The target is a DUF309 domain-containing protein from Bacteriovoracales.

Target sequence: MEESGEPQTARLSSSEAFKDSEDYLYAIDLVNQGYFWEAHAYLESLWNEHNRTDDFAILFKAIIKIAAGLLKLEMKQESAFKTHFDRCLELLNELNYEVFCGIEIEDLKVLVSHMLGESFESTPEFFIKLRL

Starting minibinder sequence: MKRLRVEDFESLEEAIEAMKEDYRELMDNFESEKEEAGGDEEALKELLEEYREKGREFERRYGKVMKSVPMELKRDPNLQSVKFDVYYLVYGH

Computed backbone of the complex, before any changes:
């Protein structure tokens, strides 16, 4: 699939290495700006670079589920939104860190849980904060 | 498997519309067959395996068209759903 135009990314060597990963930082920015297609492409590549097996891969998959869920919420597909966010929460619960790759894990879990418990008449703000 | 390119169409817009039409047909067929399977777990398992391969074929066929979609169109939820729904077929849950 090299000629498909999918991004080529490098795995992260440590949690602190996120600051130097332009691919990871861009993916988070893309989610926060609603470019879920492109965010998915970068996060999937990162997930594969970690062989889908470590805590980095768990985080990347969780963020992919955030992107998928936010897309479904924009499309007013509440059931699909909740399915994706439920999966996201399950993945985040496997991460036993205060901060991982710049993300305050418990704060993100609280935000995800809050959105699962609410009914929205308009699209709520959702923003993944990075602690640089 | 034939990889389609934007040059194989009269315009980028036509390439994107062809992809969206094939996506709709793929998903409509999937949902129809899923309803026909009902609660039969073995039939559903076979269907998911079949549609995993059909999703992979879609990705192979439209990969270059997907690459050619400009960034401003990638914000459109209806176009973004092609990427995410086909991904779900291939990689499932």

All structures and binding effects described here are computed predictions, not experimental observations.

The first candidate is K74R. In the binder's third helix, K74 rests against target W37 and forms a salt bridge with target E38. With this mutation, predicted binding is essentially unaffected. Arginine makes the same contacts, and binder R75 adds a hydrogen bond to the backbone of target G34. Either long, positive side chain appears to serve, and the lysine stays.

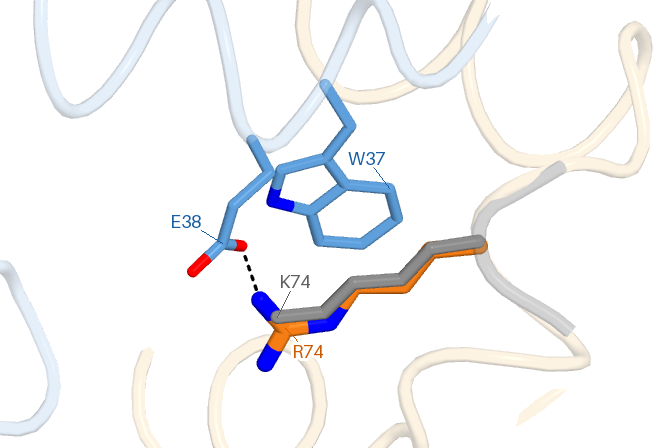
K74R beside target W37 and E38, with the old side chain in gray, the new one in orange and target residues in blue. These views use one predicted model apiece and draw its polar contacts as dashes; the text follows the consensus of the predictions, so the two can differ.

F84G removes a ring from the binder's fourth helix that sits among target F36, H40, A67, A68 and L71. Computed binding strength is lower than for the best design so far, and the variant cannot be placed on the target with confidence. Glycine probably leaves this largely hydrophobic pocket empty, and its flexibility may also loosen the helix. F84 is kept.

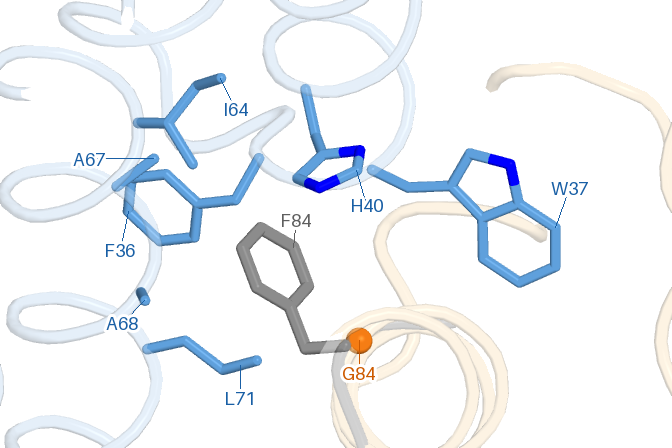
F84G, laid onto the earlier design's pose, with target F36, W37, H40, I64, A67, A68 and L71.

Farther along that helix, Y91F takes the hydroxyl off a tyrosine that only grazes target E44 and R52. Introducing it leaves predicted affinity about where it was. The variant's pose is uncertain, however, so its contacts cannot be read, and the hydroxyl can only tentatively be called dispensable. The tyrosine remains.

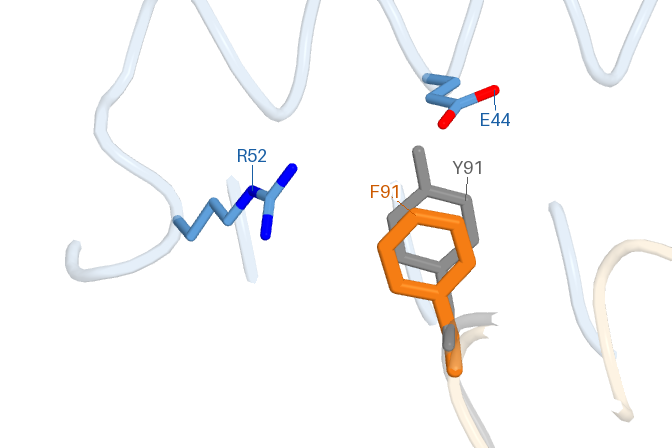
Y91F near target E44 and R52.

S81A, also in the fourth helix, changes a serine that lies against target M75. The binder carrying it is predicted to outperform the best design so far. Alanine keeps the M75 contact, while binder K67 loses touch with target G5 and binder K83 loses its salt bridge to target E6. The likely explanation is that a methyl group suits a methionine neighbor better than a hydroxyl does, and that alanine favors a helix. S81A is carried forward.

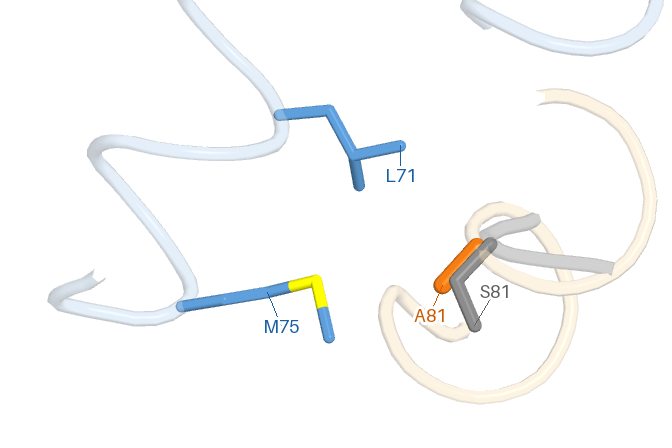
S81A with target L71 and M75.

K67P alters the binder's second helix, where K67 now touches target S4 and hydrogen-bonds to its backbone. Predicted affinity is unaltered. Proline finds no lasting partner, although binder P77 picks up a contact with target M75. The link to the target's N-terminal end seems to be worth little, and the mutation is set aside.

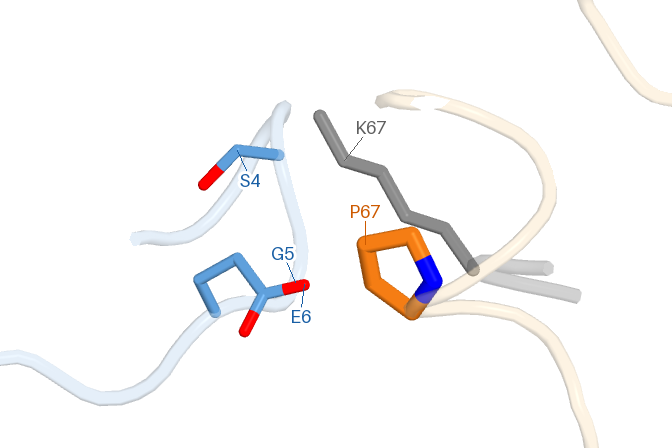
K67P near target S4, G5 and E6.

D85Q replaces an aspartate in the fourth helix that forms a salt bridge with target K72. Against the best design so far, the predicted outcome is a large loss, and no reliable pose emerges. Glutamine is polar but neutral, so the result suggests that the negative charge facing K72 matters. D85 stays.

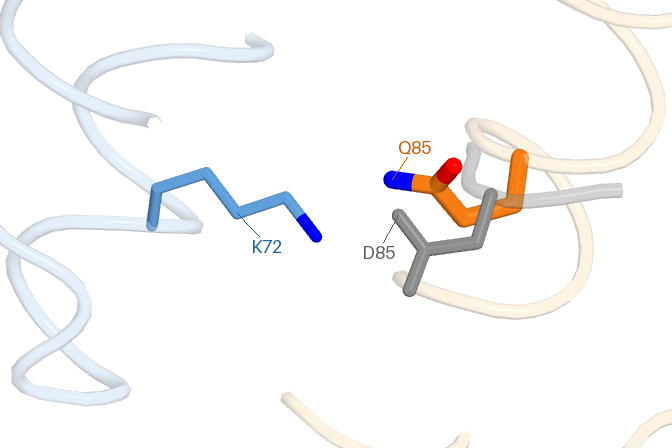
D85Q opposite target K72.

Q80R changes a fourth-helix glutamine that hydrogen-bonds to the backbone of target G34, F36 and W37 and nestles against target F36, W37 and L71. Here predicted binding suffers badly, and the complex cannot be modelled with confidence. A glutamine amide both donates and accepts hydrogen bonds, whereas arginine's side chain only donates them and needs more room. It probably cannot reproduce this close fit, so Q80 is retained.

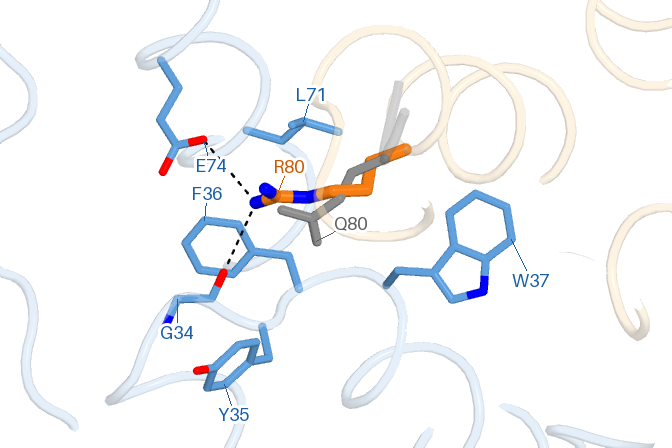
Q80R with target G34, Y35, F36, W37, L71 and E74.

Next comes Y88F, at a fourth-helix tyrosine that leans on target H84. Modelled binding strength seems level with the best design so far. Phenylalanine holds no consistent contact with the target, while binder H93 gains a hydrogen bond to target K61. Either the H84 contact is minor or the new bond offsets its loss. The mutation is not adopted.

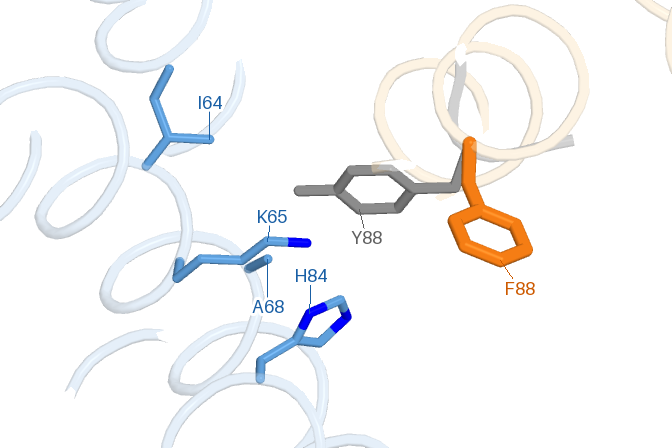
Y88F with target I64, K65, A68 and H84.

M71P falls in the binder's third helix, where the methionine lies against target Y35 and E38. Introducing it lowers predicted affinity. Proline only brushes E38, and although binder K74 now presses against that residue, the hydrogen bonds from binder R75 to the target's Q33 backbone and from binder Q80 to its G34 backbone disappear. The short ring probably cannot cover Y35 and may shift the neighboring backbone. The candidate is dropped.

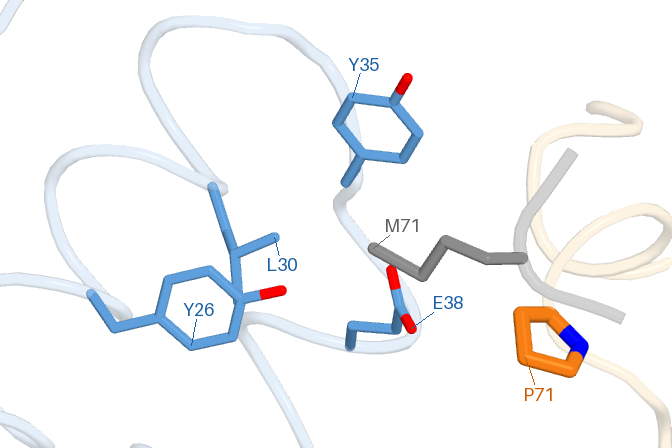
M71P with target Y26, L30, Y35 and E38.

M71F swaps the same methionine, with its contacts to target Y35 and E38, for an aromatic residue. This binder is predicted to outperform the best design so far by a wide margin. F71 settles onto target L30 and Y35, and its neighbors adjust. Binder K74 and Q80 both come against Y35, binder M66 and K74 leave target W37, and K74 lies along E38 without the salt bridge. A broad, rigid ring probably covers this hydrophobic patch better than flexible methionine does. M71F joins S81A.

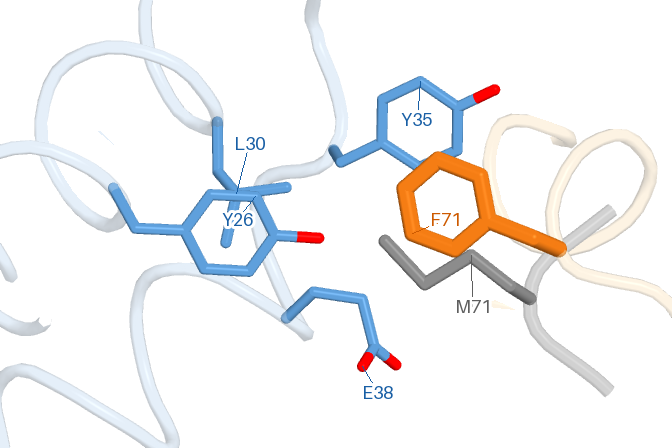
M71F with target Y26, L30, Y35 and E38.

K64P changes a lysine in the second helix that has no regular partner on the target. Expected affinity is unaltered. Proline makes no contact either, though the salt bridge between binder K74 and target E38 returns. The position seems to contribute little to the interface, and K64 stays.

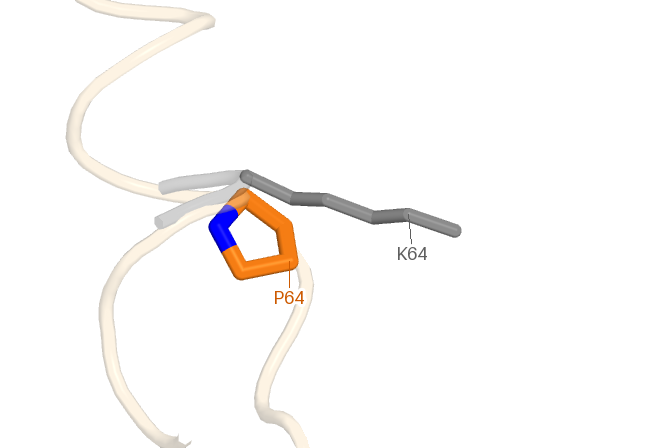
K64P, with no target residue close enough to be drawn.

R56Y, in the same helix, replaces an arginine that also lacks a lasting target contact. The predicted outcome, compared with the best design so far, is a large loss. Tyrosine does not engage the target, but contacts shift elsewhere. Binder K74 and Q80 leave target Y35, and binder F84 leaves target W37. Meanwhile binder M66 regains W37, binder F71 touches target E38, and the K74 salt bridge re-forms. These exchanges do not clearly explain so large a drop, though an indirect effect on the binder's shape is possible. R56 is kept.

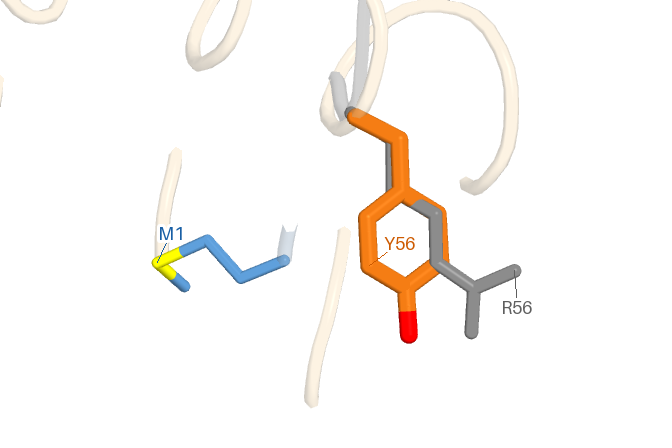
R56Y near target M1, with the old binder laid onto the new pose.

R60M changes another second-helix arginine with no steady hold on the target. In this case, predicted binding is unaffected. Methionine likewise stays clear of the interface, so the added hydrophobic surface presumably has nothing on the target to cover. The mutation is left out.

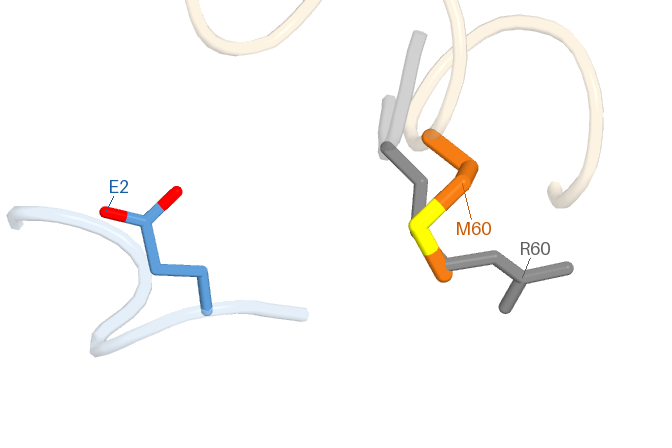
R60M near target E2.

K67R revisits a binder lysine that by now only skims target E3. Computed binding strength is on a par with the best design so far. Arginine just reaches target G5, while binder K74 recovers its salt bridge to target E38 and binder P77 touches target E74. As with proline, the identity of residue 67 seems to matter little, and the lysine remains.

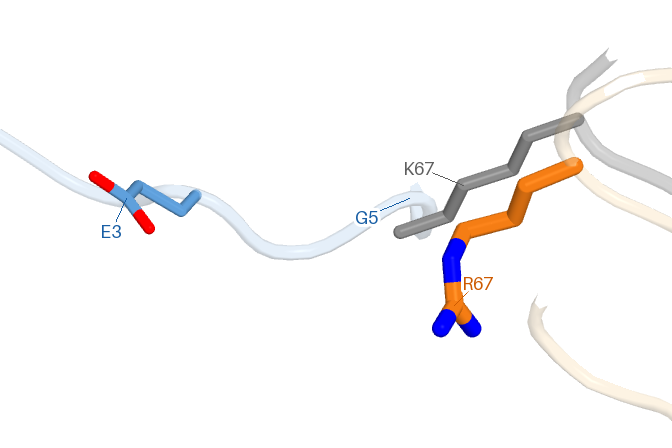
K67R near target E3 and G5.

K83Q replaces a fourth-helix lysine that lies against target W37. Introducing it raises predicted affinity. Glutamine preserves that contact and binder K74 regains its salt bridge to target E38, while binder R75 loses a hydrogen bond to the target's G34 backbone and a salt bridge to its E74. The K74 bridge also returned in candidates that brought no gain, so it is unlikely to be the whole reason. A neutral side chain may simply cost less to strip of water beside the tryptophan. K83Q is carried forward with S81A and M71F.

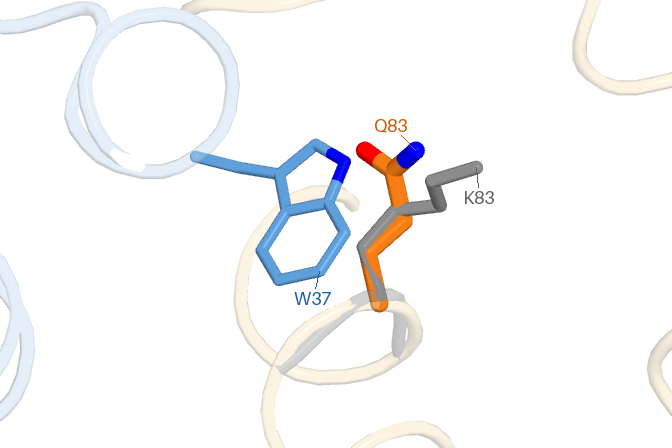
K83Q beside target W37.

F71K puts a charged residue in place of the binder's ring on target L30 and Y35. The resulting binder is predicted to underperform the best design so far. Lysine hydrogen-bonds to target Y26 and forms a salt bridge with target E38, but gives up the packing on L30 and Y35. These polar bonds, which compete with water, apparently do not repay the lost hydrophobic cover. F71 stays.

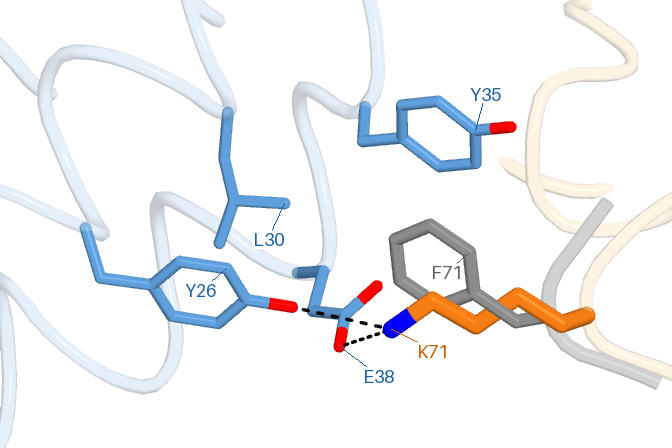
F71K with target Y26, L30, Y35 and E38.

D85Y returns to the binder aspartate paired with target K72. Predicted affinity is compromised. Tyrosine makes no stable contact, and binder H93 loses its packing against target W47, although binder R75 recovers its bonds to target G34 and E74. Tyrosine and glutamine differ greatly in shape but both lack a negative charge, which points to the salt bridge as the thing missed. D85 is again retained.

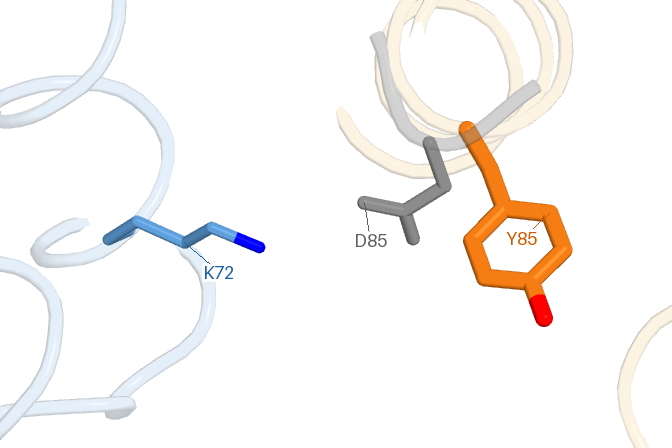
D85Y opposite target K72.

Q83P replaces the binder glutamine resting on target W37. Relative to the best design so far, the computed outcome is a severe loss, with no trustworthy pose. Proline cannot donate a backbone hydrogen bond and tends to kink a helix. It was tolerated at binder positions 64 and 67, but here it probably distorts the stretch that presents Q80, F84 and D85 to the target. Q83 is kept.

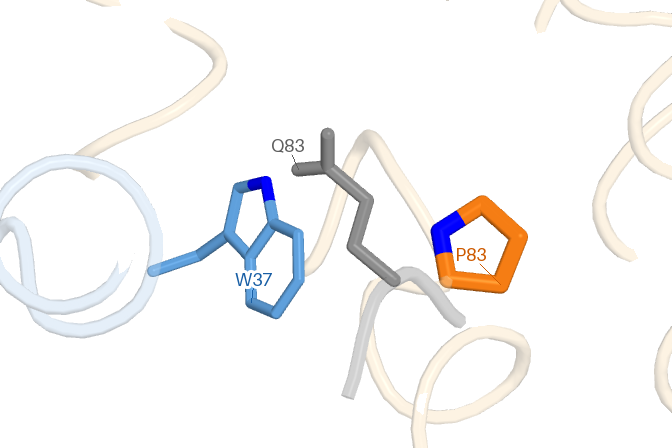
Q83P, laid onto the earlier design's pose, beside target W37.

R75I changes a third-helix arginine that lies over target G34 and Y35. With this mutation, predicted binding is much the same. Isoleucine keeps the Y35 contact but not the one with G34, and binder P77 comes against target E74. Nonpolar contact with Y35 seems sufficient here, with no clear need for the charge. The arginine stays.

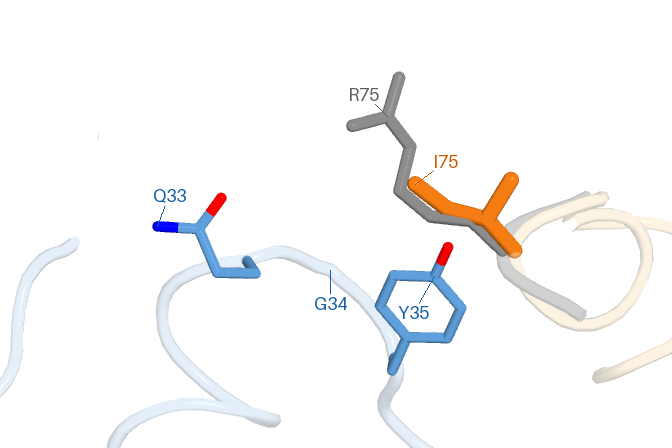
R75I with target Q33, G34 and Y35.

The best design overall carries M71F, S81A and K83Q. It is predicted to bind far better than the starting design, and its interface is modelled with confidence.

Final minibinder sequence: MKRLRVEDFESLEEAIEAMKEDYRELMDNFESEKEEAGGDEEALKELLEEYREKGREFERRYGKVMKSVPFELKRDPNLQAVQFDVYYLVYGH

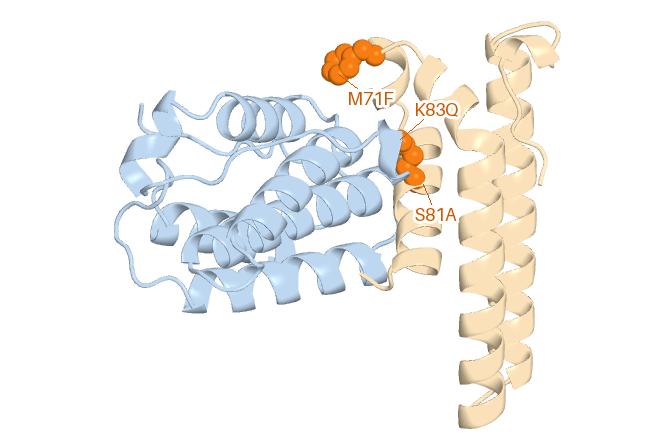
The final complex, with the target in pale blue, the binder in pale orange and the side chains that differ from the start as orange spheres.

For this target, the predictions favor an intact fourth helix with several kinds of side chain. Binder position 80 calls for glutamine to bond with the backbone of target G34, F36 and W37. Position 84 suits a large hydrophobic ring among target F36, W37, H40, A68 and L71, and position 85 a negative charge opposite target K72. Small, nonpolar alanine is preferred to serine at 81 against target M75, and neutral glutamine to lysine at 83 against target W37. Binder Y87 also packs against target W37, H40 and E44 and hydrogen-bonds to E44, though it was never varied.

In the third helix, the largest predicted gain comes from phenylalanine at 71, covering target L30 and Y35. Beside it, position 74 accepts lysine or arginine facing target E38, and position 75 accepts arginine or isoleucine over target Y35. Binder positions 60, 64, 67 and 88, and less certainly 91, appear tolerant of the mutations tried.

The predictions argue against emptying the pocket at binder position 84, neutralizing 85, forcing arginine into 80, placing proline at 71 or 83, or trading the ring at 71 for polar bonds. They also disfavor tyrosine at 56, a reminder that a residue can matter without steadily touching the target.